# Shaping a helical minibinder against archaeal Rpo4

The target is Rpo4, a subunit of archaeal DNA-directed RNA polymerase: MAKYLTLAEVKDILREENEKRDLNSLQKSALAHAEEFAKLSAEDSRKLVEELMQLDFVDERHAVKIADILPIHPDQVRVLYTKEKIVLPPEDIKKILDIVAKYI

The starting design is an 89-residue minibinder: MSAKEILFNVLRHIIDILYRLISELKDSKNKEEREFYKYFREQVVDKLEESLEKAEESDDDEEIEKLFKLVQKGKKKLKKRLKKFKKKR

Here is the predicted structure of the unmutated complex.
């Protein structure tokens, strides 16, 4: 099982659980957030993660962040790497944006 | 997948969304927007990120619930402020 889930995957998991039994307060909050922000199907979001991870400089953690954010500008990609203090070269940022563009 | 892992994934995403949303204000031509960016990033979002890292290291369910409430409050505050900036533009 993947250590990191996309928000679309979280949405599907919580919707499926809610069909079986009532969600608790925290699960309801998590589902509400996932419903508001998940843009892709769970299937497409996972495909995007897997495609991003074909890039040897993108780990799963960042691939999931990218799939949940769907950046369209270089600055949006850079923000995702600021905490790690990694400066991606422009060509790597372009590779990420080109992949994401297939799913928008 | 445990309930905690699901909650951590959602918390992580909310914090990432907050960073993305305020980053649009970083280089705004409007000084008030740039000042809000610095304030919100330093006083809210960076602190939430630190709290998430600590919560991931602990097994304390109450810390996770507390963090979830703080993150949702920050999300609401940011959405409200962004609406005000859009009206002034």

The site is largely helical. Binder helix 1 runs from target Tyr4 and Leu5, past His33 and Phe37, to Lys65 and Ile69. Helix 3 lies against target Leu26, Ser29, Ala30 and His33, while helix 2 reaches target Lys83 in a loop. All structures and changes in binding described here are computational predictions, not experimental observations.

## Round 1: Asp16→Glu

Asp16→Glu, in helix 1, leaves predicted affinity about the same. The aspartate forms a salt bridge with target Lys65. The longer glutamate gives this up and rests against target Ile69 and Leu80, while binder Tyr19 gains contact with target Val79. These changes may offset each other, and the starting design stays.

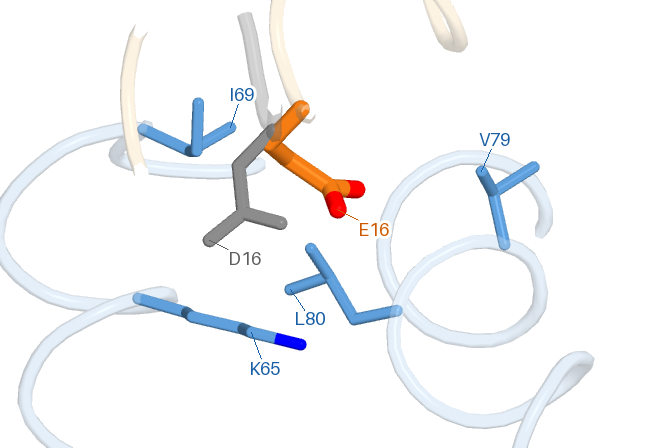
Asp16→Glu, with the old side chain gray, the new one orange, and target Lys65, Ile69, Val79 and Leu80 blue. Dashes in these pictures mark polar contacts in a single prediction; the text goes by what most predictions agree on, which may be fewer bonds.

## Round 2: Val10→Ala/Phe68→Gln

With Val10→Ala/Phe68→Gln, predicted affinity decreases. Binder Val10 in helix 1 sits against target Ala30 and His33, and Phe68 in helix 3 covers target Leu26, Ser29 and Ala30. Both mutations remove nonpolar surface, a plausible cost, but the variant cannot be placed reliably on the target, so its contacts are unknown.

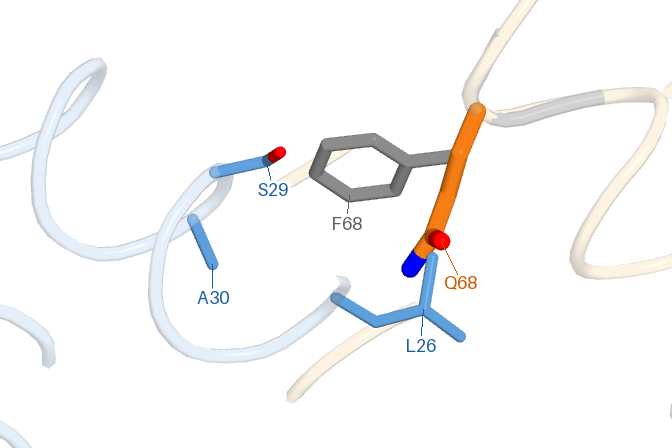
Phe68→Gln, overlaid on the earlier design's pose, near target Leu26, Ser29 and Ala30.

## Round 3: Glu53→Met

Glu53→Met, in helix 2, makes little difference to predicted affinity and is not kept. The glutamate pairs with target Lys83, whereas methionine finds no lasting partner. This salt bridge seems dispensable, perhaps because binder Glu49 engages the same lysine.

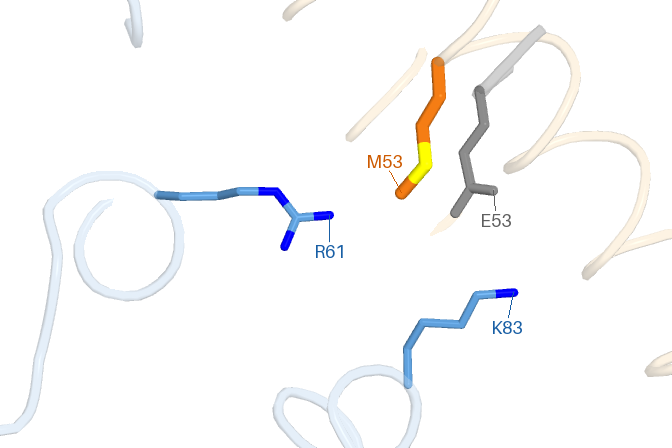
Glu53→Met with target Arg61 and Lys83.

## Round 4: Glu49→Asp/Gln72→Leu

Predicted affinity increases with Glu49→Asp/Gln72→Leu, and both mutations are carried forward. In helix 2, the shorter Asp49 preserves the salt bridge to target Lys83. In helix 3, Gln72 grazes target Ser29 and His33, and leucine grazes only Ser29. Elsewhere, binder Asn9 gains a hydrogen bond to the backbone of target Lys3. The local contacts do not explain the gain, and neither mutation can be credited alone.

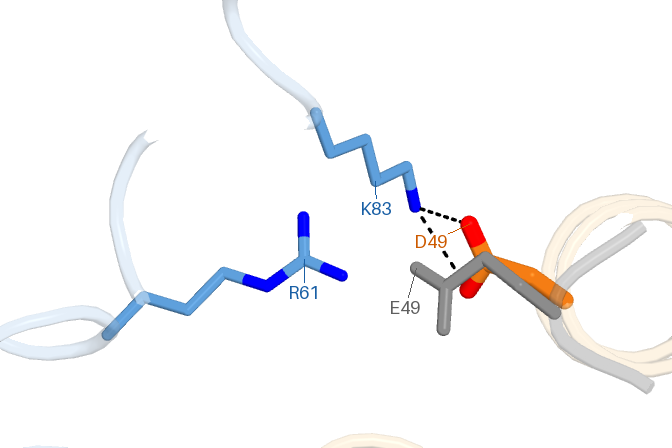
Glu49→Asp with target Arg61 and Lys83.

## Round 5: Asp16→Gly/Phe68→Tyr

Asp16→Gly/Phe68→Tyr decreases predicted affinity relative to the best design so far. Glycine loses the salt bridge to target Lys65 and only brushes Ile69. Tyrosine stays against target Leu26 but trades packing with Ser29 and Ala30 for a hydrogen bond to the Ala30 backbone.

Binder Lys75 and Lys79 also lose salt bridges to target Glu36, although binder Asp49 gains one to target Arg61. Glycine may destabilize helix 1, or the added hydroxyl may disturb the seating of helix 3.

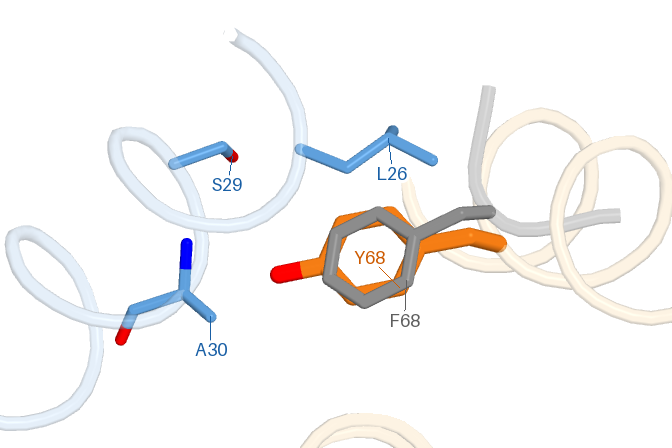
Phe68→Tyr beside target Leu26, Ser29 and Ala30.

## Round 6: Ala3→Asn

Ala3→Asn increases predicted affinity and joins the best design so far. Near the start of helix 1, alanine makes no consistent contact. Asparagine reaches target Gln27, lying against it and forming a hydrogen bond. Amides can both donate and accept hydrogen bonds, and this pairing probably helps secure the end of the helix.

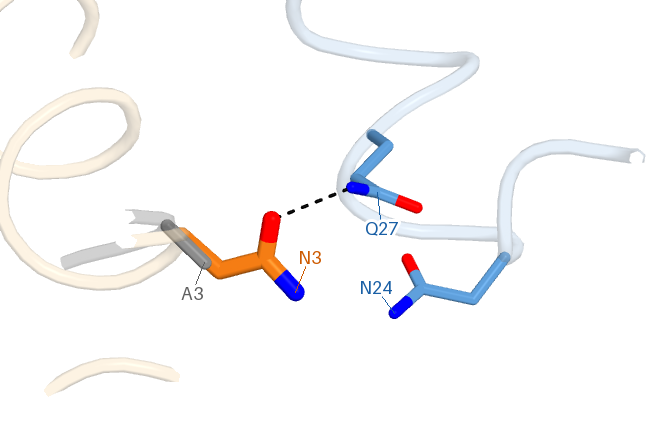
Ala3→Asn near target Asn24 and Gln27.

## Round 7: Phe68→His

Predicted affinity decreases sharply with Phe68→His. Phenylalanine spans target Leu26 and Ala30, but histidine retains only Leu26, and binder Lys75 loses its packing against target His33. This patch appears to prefer a large nonpolar ring, consistent with the earlier variants carrying glutamine or tyrosine here.

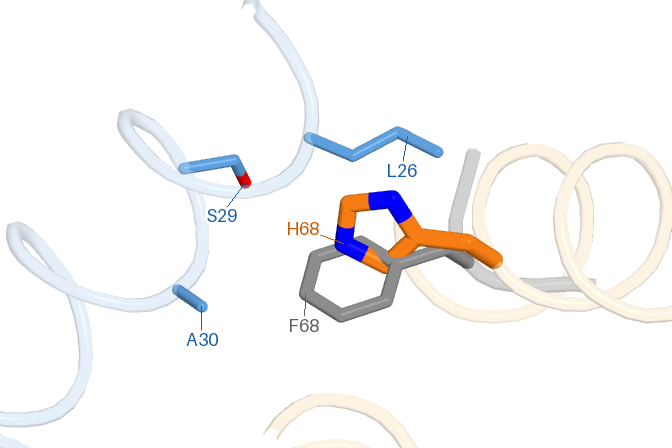
Phe68→His beside target Leu26, Ser29 and Ala30.

## Round 8: Asn3→Asp/Glu5→Arg

The helix 1 pair Asn3→Asp/Glu5→Arg decreases predicted affinity. Aspartate keeps the hydrogen bond to target Gln27 but not the packing. Binder Glu5 only skims target Met1, whereas arginine hydrogen-bonds to the backbone of target Ala2 and Lys3. Meanwhile, binder Asn9 loses its own bond to that lysine's backbone, so the new bonds may partly just replace an existing one.

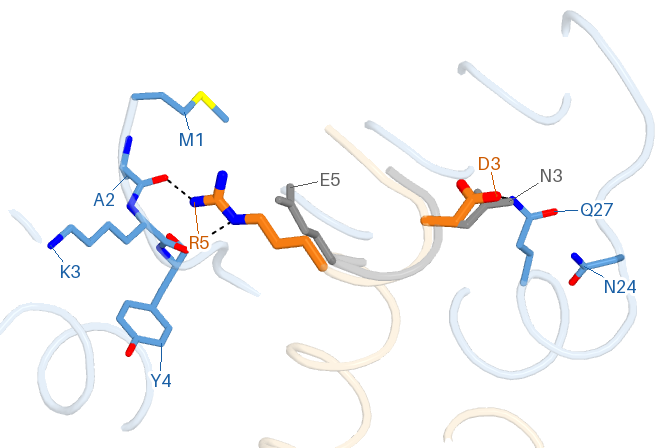
Asn3→Asp/Glu5→Arg with target Met1, Ala2, Lys3 and Gln27.

## Round 9: Met1→Gln

After Met1→Gln, predicted affinity is essentially unchanged, and methionine stays. At the binder's N-terminus, either side chain leans on target Leu5, suggesting that this contact does not require a fully nonpolar residue.

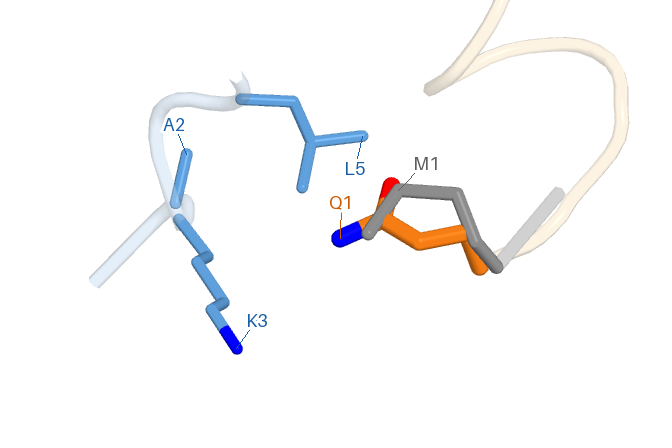
Met1→Gln near target Ala2, Lys3 and Leu5.

## Round 10: Asn3→Thr/Tyr19→Gln

Asn3→Thr/Tyr19→Gln brings a decrease in predicted affinity. Threonine still touches target Gln27 but forms no hydrogen bond with it. Farther along helix 1, Tyr19 lightly contacts target Val79, and glutamine is similarly marginal against Val79 and Thr82. The missing bond may matter, since only asparagine among the residues tried at position 3 provides both bonding and packing, but either mutation could be responsible.

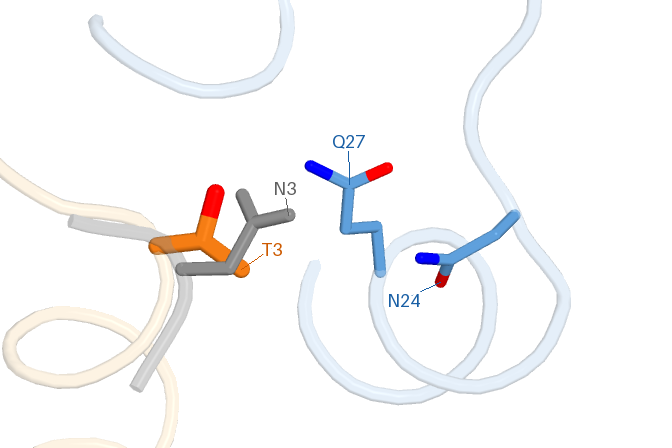
Asn3→Thr near target Asn24 and Gln27.

## Round 11: Ile14→Asn

Ile14→Asn, midway along helix 1, decreases predicted affinity. Both side chains lie against target His33, and asparagine even adds a hydrogen bond to it. However, binder His13 loses packing with that histidine, binder Ile17 leaves target Ile69, and binder Asn9 loses its bond to target Lys3. The new bond apparently does not repay the disturbed packing and the cost of stripping water from an amide.

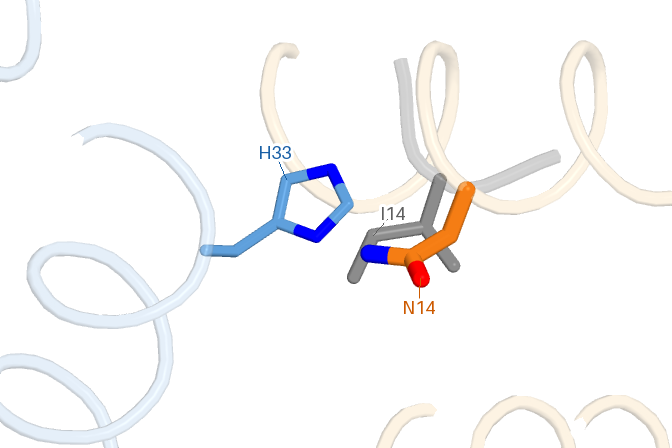
Ile14→Asn beside target His33.

## Round 12: Met1→Leu/His13→Val

A large decrease in predicted affinity follows Met1→Leu/His13→Val. Leucine maintains the terminal contact with target Leu5. In helix 1, His13 nestles among target Leu7, His33, Phe37 and Asp68 and hydrogen-bonds to His33, whereas valine reaches only Leu7 and Asp68. The binder shifts, and its Asn9 and Val10 also lose contacts. The histidine's removal is the likelier cause, although it is not tested alone.

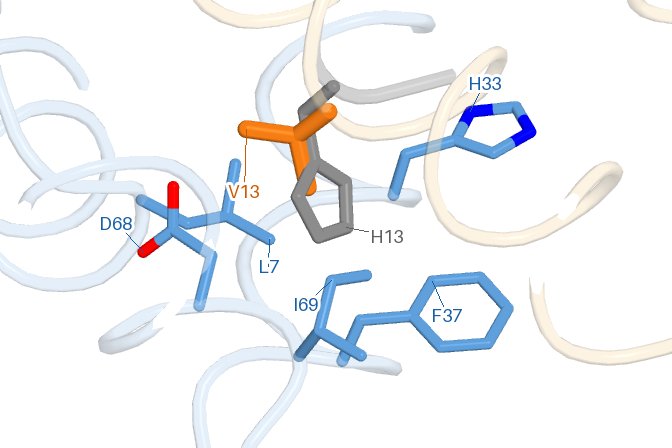
His13→Val among target Leu7, His33, Phe37, Asp68 and Ile69.

## Round 13: Val10→Leu

Val10→Leu decreases predicted affinity steeply. Leucine meets target Ala30 and His33 just as valine does, but binder Asn3 and Leu7 lose their packing with target Gln27 and Leu26, respectively. The larger side chain may prop the start of helix 1 away from the surface. Together with the alanine variant in round 2, this suggests a space suited to valine's size.

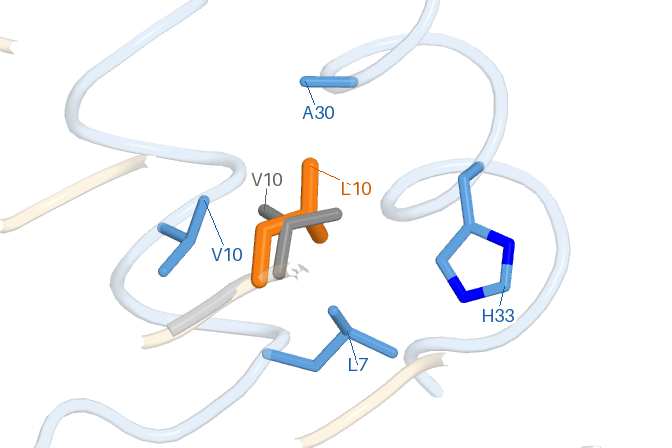
Val10→Leu on the binder, with target Leu7, Val10, Ala30 and His33.

## Round 14: Ile6→Met/Asn9→Glu

With Ile6→Met/Asn9→Glu, both in helix 1, predicted affinity decreases. Methionine extends the contact with target Leu14 to target Val10 and Ile13. Glutamate lies against target Leu5 and Val10, but loses asparagine's contact with target Tyr4 and its hydrogen bonds to the Lys3 and Leu5 backbone. It also brings negative charge near target Asp68. The lost bonds and repulsion plausibly outweigh the broader packing.

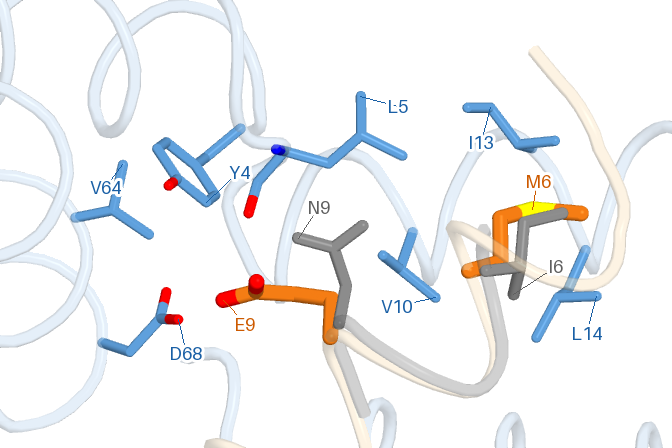
Ile6→Met/Asn9→Glu with target Tyr4, Leu5, Val10, Ile13, Leu14 and Asp68.

## Round 15: Ser23→Leu

Ser23→Leu greatly increases predicted affinity and is carried forward. Toward the far end of helix 1, serine scarcely reaches target Val79. Leucine settles against target Asp75, Gln76 and Val79, probably burying more nonpolar surface and lengthening the interface. Nearby, binder Asp16 gains contact with target Leu80, while binder Ile17 loses target Ile69.

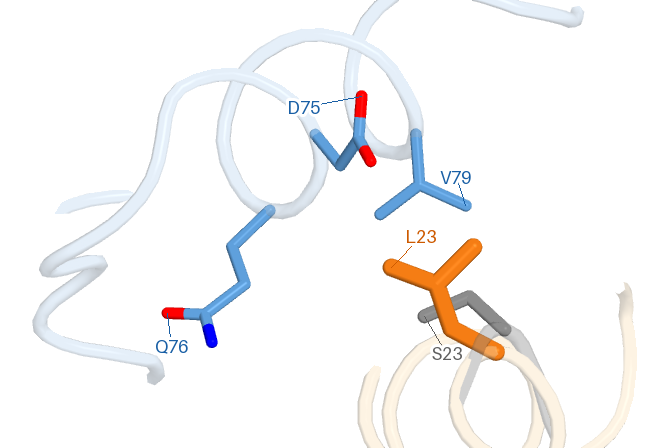
Ser23→Leu beside target Asp75, Gln76 and Val79.

## Round 16: Asp16→Ser/Ile17→Leu

Predicted affinity increases with Asp16→Ser/Ile17→Leu, and both enter the best design so far. Serine keeps contact with target Ile69 but gives up Leu80 and the Lys65 salt bridge. Leucine, like isoleucine, rests on target Phe37, and binder Ile6 gains contact with target Val10.

The contacts offer no clear explanation. Better helix formation, or a lower cost of burying an uncharged residue at position 16, could contribute. As in round 1, the salt bridge appears unnecessary.

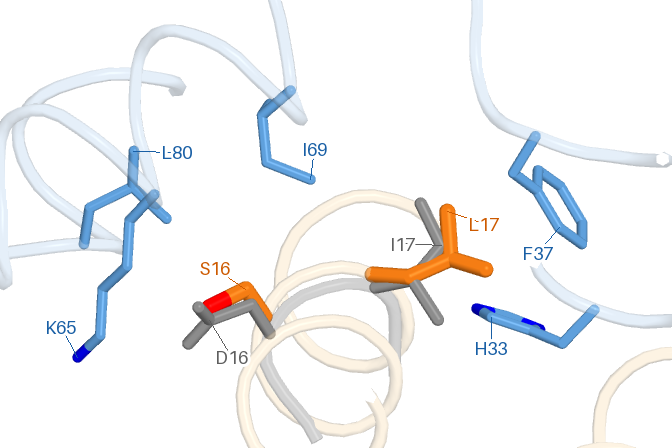
Asp16→Ser/Ile17→Leu with target His33, Phe37, Lys65, Ile69 and Leu80.

## Round 17: Glu50→Phe/Glu56→Tyr

Glu50→Phe/Glu56→Tyr, in helix 2, strongly decreases predicted affinity. Position 50 only brushes target Lys83 before and after. Tyrosine exchanges a salt bridge with target Arg61 for contact with target Ala2. Binder Arg12 gains contacts with target Leu5 and Val64, but it and Asn9 leave target Tyr4, and binder Asn3 loses packing with target Gln27. The lost charge pair and this rearrangement may explain the decrease, though the mutations' effects cannot be separated.

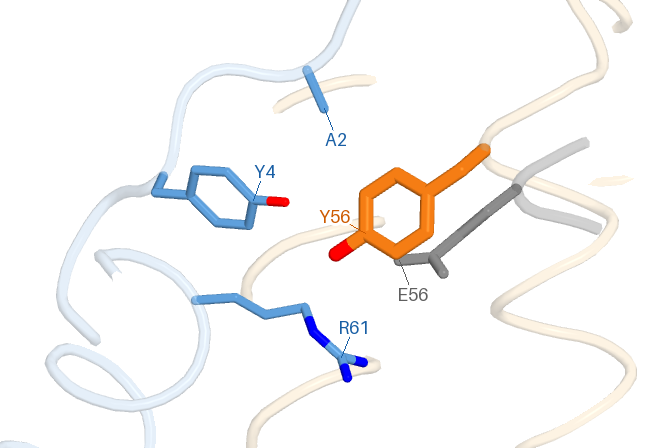
Glu56→Tyr near target Ala2, Tyr4 and Arg61.

## The resulting design

The best design overall comes from round 16. It carries Ala3→Asn/Asp16→Ser/Ile17→Leu/Ser23→Leu/Glu49→Asp/Gln72→Leu, and its predicted affinity is far above that of the starting design.

Its sequence is: MSNKEILFNVLRHIISLLYRLILELKDSKNKEEREFYKYFREQVVDKLDESLEKAEESDDDEEIEKLFKLVLKGKKKLKKRLKKFKKKR

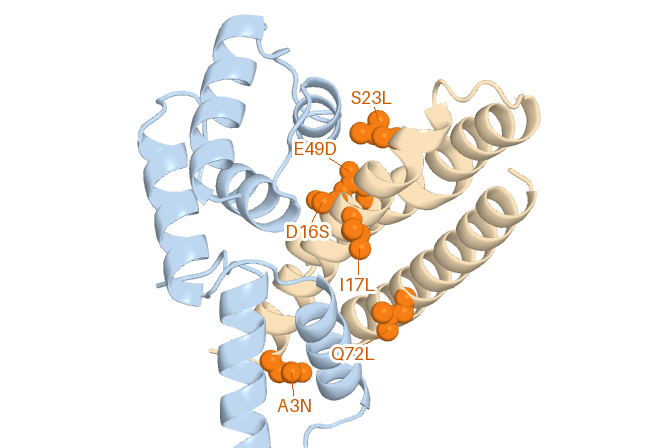
The final complex, with the target pale blue, the binder pale orange, and side chains that differ from the start as orange spheres.

## What Rpo4 wants from a binder

The predictions favor a closely fitted helix 1 with polar groups in specific places. Binder Asn3 pairs with target Gln27, Asn9 bonds to the target backbone at Lys3 and Leu5, and His13 bonds to target His33.

Nonpolar side chains are favored around these anchors: a compact valine at binder position 10, isoleucine at 14, and leucine at 23 to reach the patch around target Val79. On helix 3, phenylalanine is preferred at 68, over target Leu26 and Ala30.

Salt bridges appear unequal in value. Those from binder positions 16 and 53 can be spared. Those joining binder Glu56 to target Arg61, and binder Lys75 and Lys79 to target Glu36, may be worth keeping, though that evidence comes from paired mutations.

The predictions argue against extra bulk at binder position 10 and more polar residues at 14 or 68. Less directly, they disfavor an acid at 9 and a small aliphatic residue at 13. A new hydrogen bond seems most useful when it leaves the surrounding packing intact.